The target was CD276 antigen.

Target sequence: MSYITSRIRLQQSRDSHAPPPLISPASSPPAAKEVRVPEQPVVALYGSDAVLNCTFGDGRAFNLSELSVFWQLTDTKRSVHAFWRRRDQLADQAARFANRTALSAAGLGAGDASLLLRRVVVADEGSYTCFVRVRDYGSAALLLQVAGE

Starting minibinder sequence: MTGSEAIAQMLVMKLRIILKELEDPDSFESEEEREEEVEEFLEVAAETLRELREALREERRERRRQ

A model of the two together, with the target as the first chain:
């Protein structure tokens, strides 16, 4: 008897268009963040949980209130999971994903936006896009000179 | 996908969530809470539109350098 192996493919969305800093620093703005997903299909056994890997950032701390994460079916643009304003935002989640998706709160703070998809079925097979936006503040050093008389 | 396309898609995804919450009478405990949520979204949307405009300008400049 053959087992059915489903492939879940991620499409990467690069965060190369991070907003410019609101501060006018003396030095360059921070580098754009990178969003990373596996190049190979994620393979999950029917009925098992799958982890759709997505990581971002360079390990620096950031303000979690500035983080938005969206998981979307690539072809239909249906919402799979969303997080912003420090909470899940599931009002537009496609009904078939209800109660089957999770992000790790600890993971988000560490640059891990991977999605847990529970109890995978054949209908879940397809391409998923991970969108990540985090506003980083630029840092700059300036030199104050004080002239004396 | 271009950075401007990603910015625009994220704005649309946030808007859809807010509209769905506004359609559900149980989403908010009060009219004041509802109004605060809409105002906060409007502030985020305005900032996102500025970012989109800047991304489109940069994409135009990059094409001209080719």
């Amino acid at each position: 008897m053959s087992y059915i192996t489903s492939r879940i493919r991620l499409q990467q969305s690069r965060d190369s268009h991070a907003p410019p800093p609101l501060i006018s620093p003396a030095s360059s703005p921070p580098a754009a963040k990178e969003v990373r997903v596996p190049e190979q299909p994620v393979v999950a056994l029917y009925g098992s949980d799958a982890v759709l890997n997505c990581t971002f950032g360079d390990g620096r701390a950031f303000n979690l209130s500035e983080l938005s994460v969206f998981w979307q079916l690539t072809d239909t643009k249906r919402s799979v999971h969303a997080f912003w304003r420090r909470r899940d935002q599931l009002a537009d989640q496609a009904a078939r994903f209800a109660n089957r998706t999770a992000l790790s709160a600890a993971g988000l703070g560490a640059g891990d936006a991977s999605l847990l998809l529970r109890r995978v079925v054949v209908a879940d097979e397809g391409s998923y896009t991970c969108f990540v936006r985090v506003r980083d503040y630029g840092s700059a050093a300036l030199l104050l000179q004080v002239a004396g008389e | 996908m271009t950075g401007s396309e990603a910015i625009a898609q994220m704005l649309v995804m946030k808007l859809r969530i807010i509209l769905k919450e506004l359609e559900d009478p149980d989403s908010f405990e009060s009219e004041e809470e509802r109004e605060e949520e809409v105002e906060e979204f409007l502030e985020v949307a305005a900032e996102t539109l500025r970012e989109l405009r800047e991304a489109l300008r940069e994409e135009r400049r990059e094409r001209r350098r080719q």

All structures and outcomes described here were predicted computationally, and none was measured by experiment.

## Candidate 1: G3L

With G3L, binding to the target was expected to increase relative to the starting design. Neither glycine nor leucine at this position in the binder's first helix made a consistent target contact. However, the binder shifted, bringing its Met10 against target Ser68 and its Ile17 against target Phe70. Leucine favors helices more than glycine does, so the benefit may have come indirectly from a steadier helix. G3L was carried forward into the parent sequence, the best design at each stage.

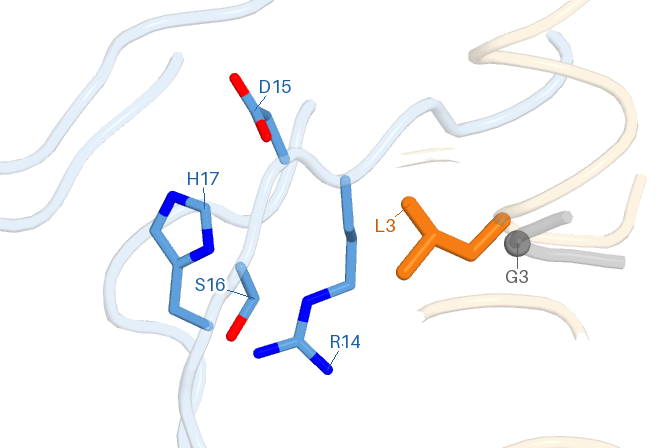
G3L beside target Arg14, Asp15, Ser16 and His17, with the old residue in gray, the new side chain in orange and target residues in blue. In every panel, a dashed line is a polar contact in that particular model; some don't hold up in repeat predictions, and the text doesn't count them.

## Candidate 2: I17V

Where I17V was made, predicted affinity fell. Ile17, in the binder's first helix, had rested against target Phe70, Trp84 and Gln89. The shorter valine no longer reached Phe70, and in the shifted pose binder Met10 left target Ser68. New contacts, including a salt bridge from binder Glu40 to target Arg85, apparently did not offset the poorer packing. The parent sequence was retained.

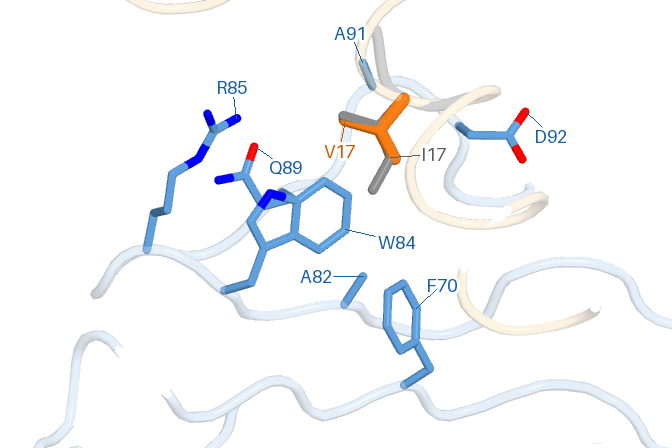
I17V with nearby target residues, including Phe70, Trp84 and Gln89.

## Candidate 3: M10Q and E62I

M10Q and E62I, compared with the parent sequence, produced looser predicted binding. Met10 in the binder's first helix had spanned target Ser68, Phe70, Phe131 and Arg133, whereas glutamine kept only Phe131. Binder Ile17 also lost Phe70. Position 62 in the second helix had no stable target contact in either form. A polar amide on an aromatic surface was the likelier cause, although the substitutions were not separated. Neither was kept.

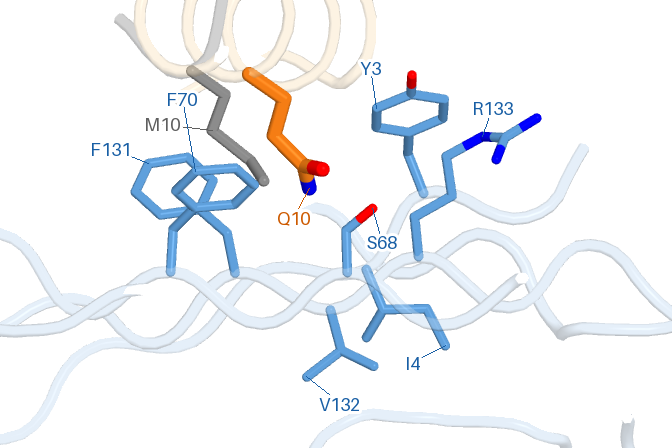
M10Q with nearby target residues, including Ser68, Phe70, Phe131 and Arg133.

## Candidate 4: L11F

The affinity prediction for L11F showed essentially no departure from the parent sequence. Neither side chain at this first-helix position engaged the target, which probably left the aromatic ring little to contribute. Elsewhere, binder Glu40 gained a salt bridge to target Arg85 while binder Glu37 lost one to target Arg87. The binder kept Leu11.

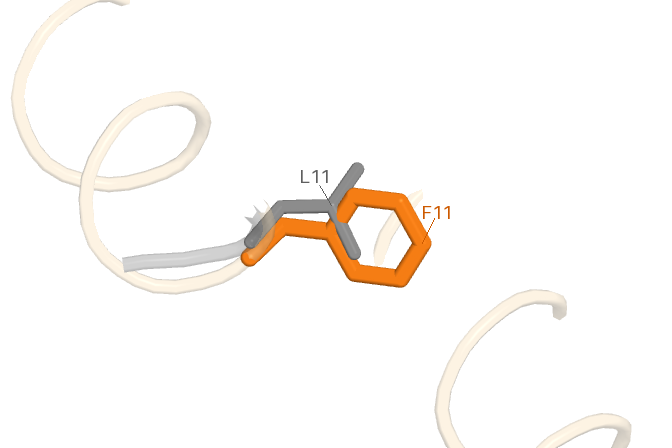
L11F, with no target residue near enough to be drawn.

## Candidate 5: M13K and E58I

In the models, M13K with E58I appeared to compromise binding severely. Met13 in the binder's first helix had lain against target Phe70 and Phe131. Lysine kept Phe70 and hydrogen-bonded to target Gln72, but lost Phe131. The binder also moved, separating its Gln9 from Phe131 and its Ile17 from Phe70. Position 58 in the second helix made no lasting target contact before or after. Placing a charge against the aromatic rings was therefore the more plausible cause, though it was not isolated. Both substitutions were dropped.

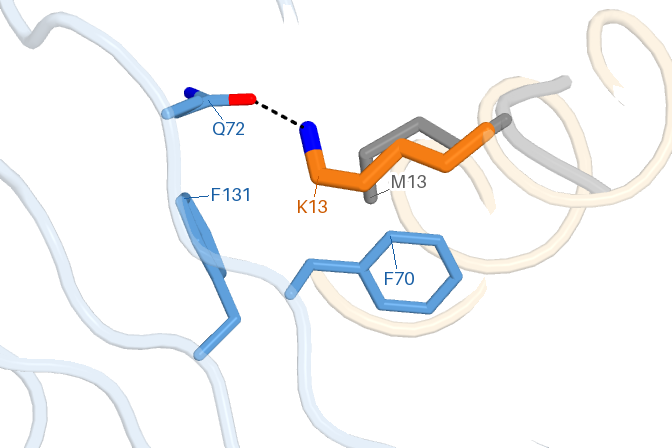
M13K near target Phe70, Gln72 and Phe131, with the old binder superimposed on the new pose.

## Candidate 6: R16E and E37Y

With R16E and E37Y, binding was expected to decrease sharply relative to the parent sequence. Arg16 in the binder's first helix had formed a salt bridge with target Asp92, and Glu37 in its second helix had paired with target Arg85 and Arg87. The candidate could not be placed reliably on the target, so its contacts were unknown. Repulsion between the new Glu16 and target Asp92 was a reasonable inference, but the tyrosine may also have contributed. Neither substitution was retained.

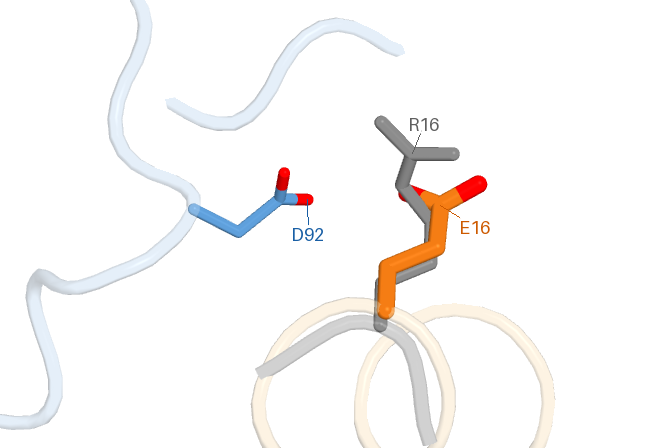
R16E near target Asp92, with the candidate superimposed on the earlier design's pose.

## Candidate 7: K20R and E51N

Where K20R and E51N were made, predicted affinity climbed. In the binder's first helix, Arg20 preserved the lysine's packing against target Ala91 and Asp92 and added a salt bridge to Asp92. In its second helix, Asn51 exchanged the glutamate's salt bridge with target Arg133 for a hydrogen bond and packing with target Tyr137. Binder Gln9 and Met13 also reached target Lys77 and Gln72, respectively.

Arginine's broad guanidinium group suits a carboxylate, and an amide can both rest on and hydrogen-bond to tyrosine, so either substitution or both could have helped. Both entered the parent sequence.

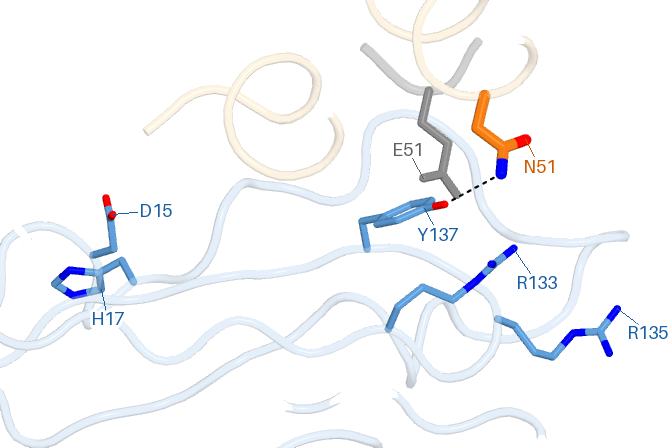
E51N with nearby target residues, including Arg133, Arg135 and Tyr137.

## Candidate 8: E37A

E37A, compared with the parent sequence, produced tighter predicted binding. Glu37 in the binder's second helix had formed salt bridges with target Arg85 and Arg87, while alanine made no persistent target contact. The contacts did not explain the gain. Exposed salt bridges often contribute little, and alanine's strong preference for helices may have mattered more. E37A was carried forward.

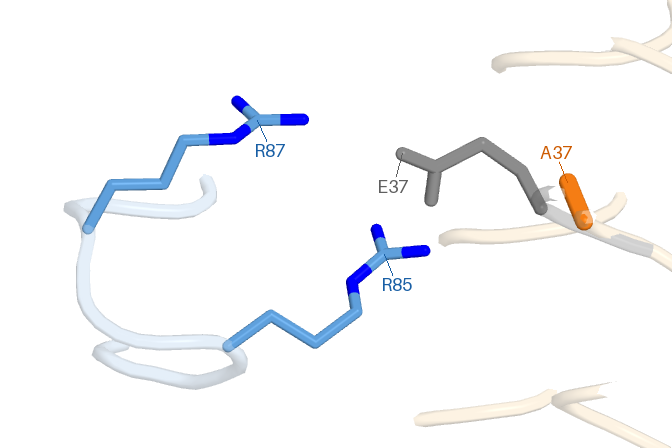
E37A beside target Arg85 and Arg87.

## Candidate 9: K14E

The affinity prediction for K14E showed a steep decline from the parent sequence. Lys14 in the binder's first helix had hydrogen-bonded to target Ser68 and lain across target Phe70 and Trp84. Glutamate kept these contacts and added a salt bridge to target Arg133. However, binder Glu47 lost its own bridge to Arg133, and binder Arg16 and Arg20 lost packing against target Asp92. A locally attractive charge pair may thus have disturbed the wider interface. The substitution was rejected.

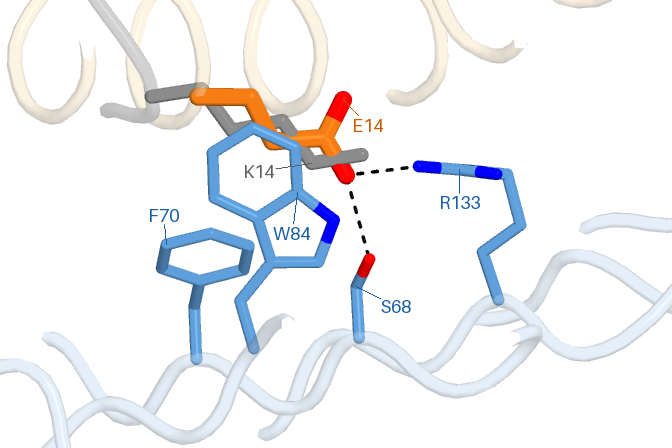
K14E among target Ser68, Phe70, Trp84 and Arg133.

## Candidate 10: L3M

In the models, L3M appeared to be neutral. In the current parent sequence, binder Leu3 rested against target Tyr137, and methionine did the same. This site near the start of the first helix seemed to accept either hydrophobic side chain. Leucine was retained.

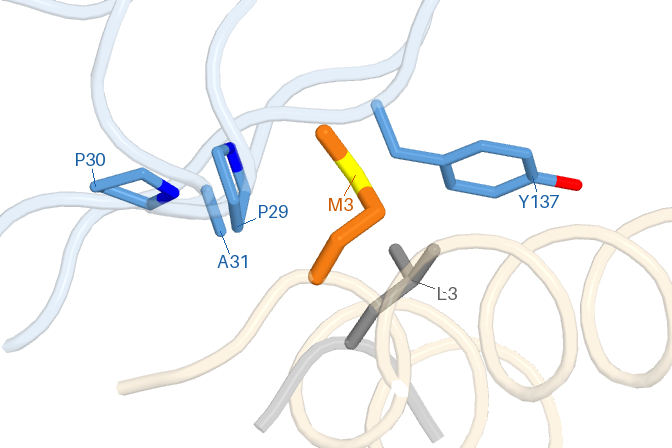
L3M near target Pro29, Pro30, Ala31 and Tyr137.

## Candidate 11: K14M

With K14M, binding was expected to fall far below that of the parent sequence. Methionine preserved the lysine's packing with target Phe70 and Trp84 but lost the hydrogen bond to target Ser68. Binder Met10 also lost target Ser68 and Arg133, and binder Ile17 lost Phe70. Because glutamate had kept the hydrogen bond and still fared poorly, the position probably favored lysine's combination of reach, positive charge and hydrogen bonding. The binder kept Lys14.

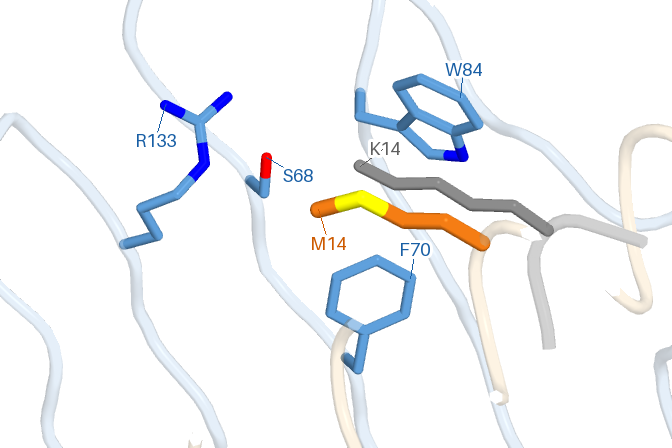
K14M among target Ser68, Phe70, Trp84 and Arg133.

## Candidate 12: I7V

Where I7V was made, modelled affinity dropped. Both side chains at this first-helix position touched target Tyr137, so no change of partner accounted for the result. The smaller valine may have covered less of the aromatic ring. The parent sequence was unchanged.

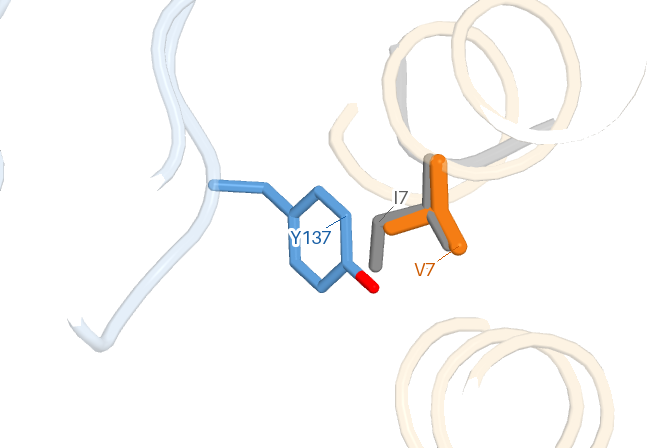
I7V beside target Tyr137.

## Candidate 13: I17N

I17N, compared with the parent sequence, produced much looser predicted binding. Binder Ile17 had fitted against target Phe70, Trp84 and Gln89, but no dependable arrangement of the complex emerged with asparagine. Together with the milder loss for valine, this suggested that the site favored both sufficient bulk and nonpolar character. The substitution was discarded.

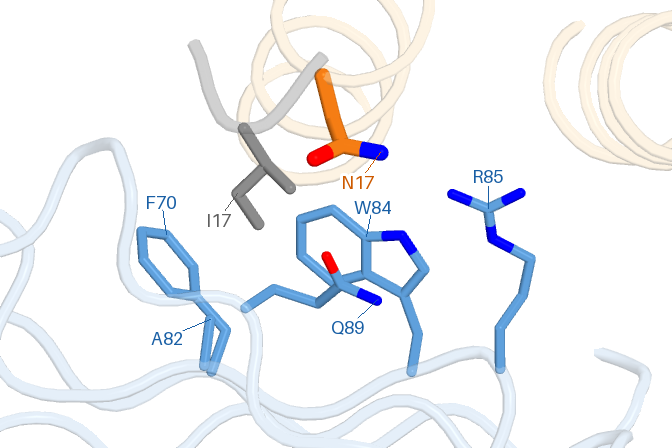
I17N with nearby target residues, including Phe70, Trp84 and Gln89.

## Candidate 14: M13Q

The affinity prediction for M13Q showed a large decline from the parent sequence. Binder Met13 had contacted target Phe70, Gln72 and Phe131, whereas glutamine held only Phe70. As with lysine earlier, a polar replacement lost Phe131, this time with no accompanying substitution. Even an uncharged polar group therefore seemed poorly suited to these rings, and methionine was kept.

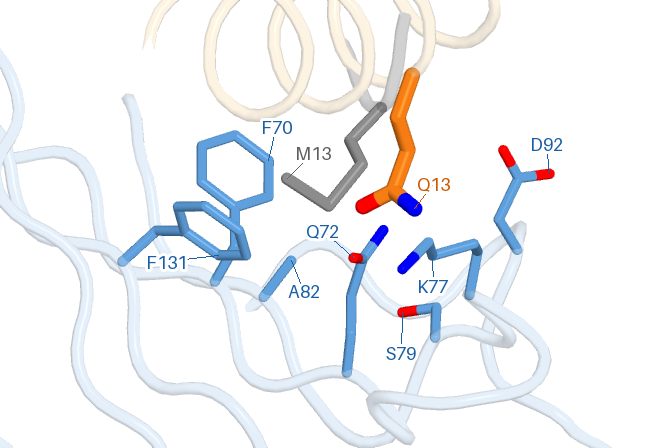
M13Q with nearby target residues, including Phe70, Gln72 and Phe131.

## Candidate 15: L3I

In the models, L3I appeared to leave binding about level. Isoleucine only grazed target Tyr137, against which binder Leu3 had packed. The similar results for leucine, methionine and isoleucine implied that the exact fit here mattered little. Leucine stayed in the parent sequence.

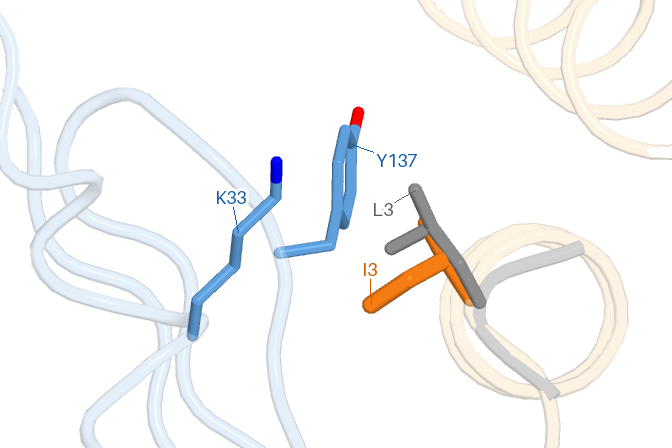
L3I near target Lys33 and Tyr137.

## Candidate 16: I17M

With I17M, binding was expected to decrease greatly relative to the parent sequence. Methionine retained target Trp84 and Gln89 but, like valine, lost target Phe70. The binder shifted, giving up its Arg20 packing with target Asp92, its Glu21 salt bridge with target Arg87 and its Asn51 hydrogen bond with target Tyr137. Binder Lys14 also approached the like-charged target Arg133. Hydrophobicity alone seemed insufficient without isoleucine's size and branched shape, and I17M was not kept.

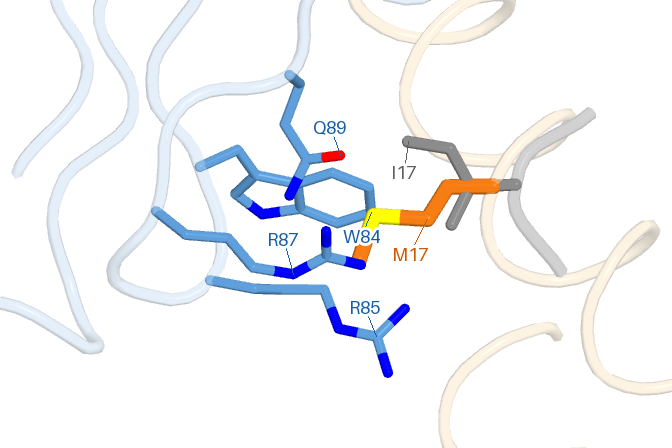
I17M near target Trp84, Arg85, Arg87 and Gln89, with the old binder superimposed on the new pose.

## Candidate 17: I7S

Where I7S was made, predicted affinity fell sharply. Serine scarcely reached target Tyr137, against which binder Ile7 had rested. As the pose changed, binder Met1 and Ala6 left target Phe131, binder Gln9 left target Lys77, and binder Lys14 neared target Arg133. New polar contacts from binder Glu40 to target Trp84 and Arg85 apparently did not compensate. The trend from isoleucine through valine to serine suggested that nonpolar bulk here helped anchor the first helix. The substitution was rejected.

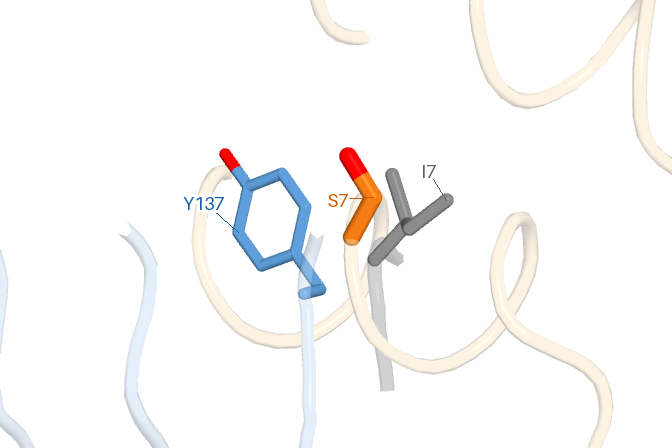
I7S beside target Tyr137.

## Final design and target preferences

The best design was candidate 8, which carried G3L, K20R, E37A and E51N. It was predicted to bind far better than the starting design, and its interface was modelled with confidence.

Final sequence: MTLSEAIAQMLVMKLRIILRELEDPDSFESEEEREEAVEEFLEVAAETLRNLREALREERRERRRQ

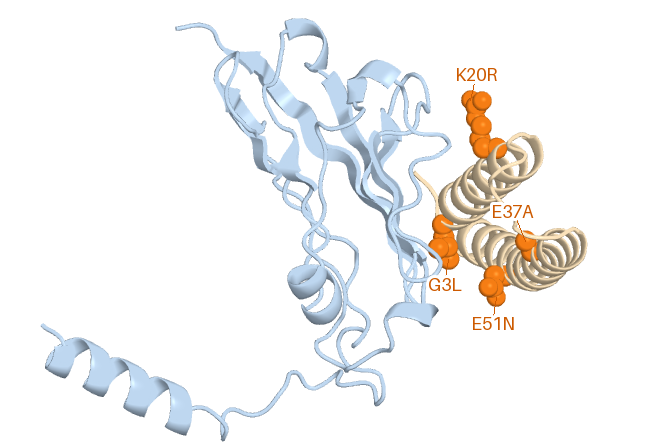
The whole final complex, with the target in pale blue, the binder in pale orange and the side chains that differ from the start as orange spheres.

The predictions favored a first helix that laid closely fitting nonpolar side chains on the target's aromatic surface, formed by Phe70, Phe131 and Tyr137 in strands and Trp84 in a loop. Binder Ile7, Met13 and Ile17 carried this interface, probably with Met10, which was changed only alongside another residue. Binder position 3 did better with leucine than glycine and also tolerated methionine or isoleucine.

Around this core, the models preferred binder Lys14 toward target Ser68. The best design also directed binder Arg16 and Arg20 toward target Asp92 and binder Asn51 toward target Tyr137, although their separate contributions were not established. At binder position 37, alanine was favored over a salt-bridging glutamate.

The predictions argued against smaller side chains at binder positions 7 and 17, methionine at 17, polar groups in the nonpolar core, loss of lysine at 14 and, probably, an acidic residue facing target Asp92. Added salt bridges did not rescue predicted binding when packing on the aromatic surface was lost.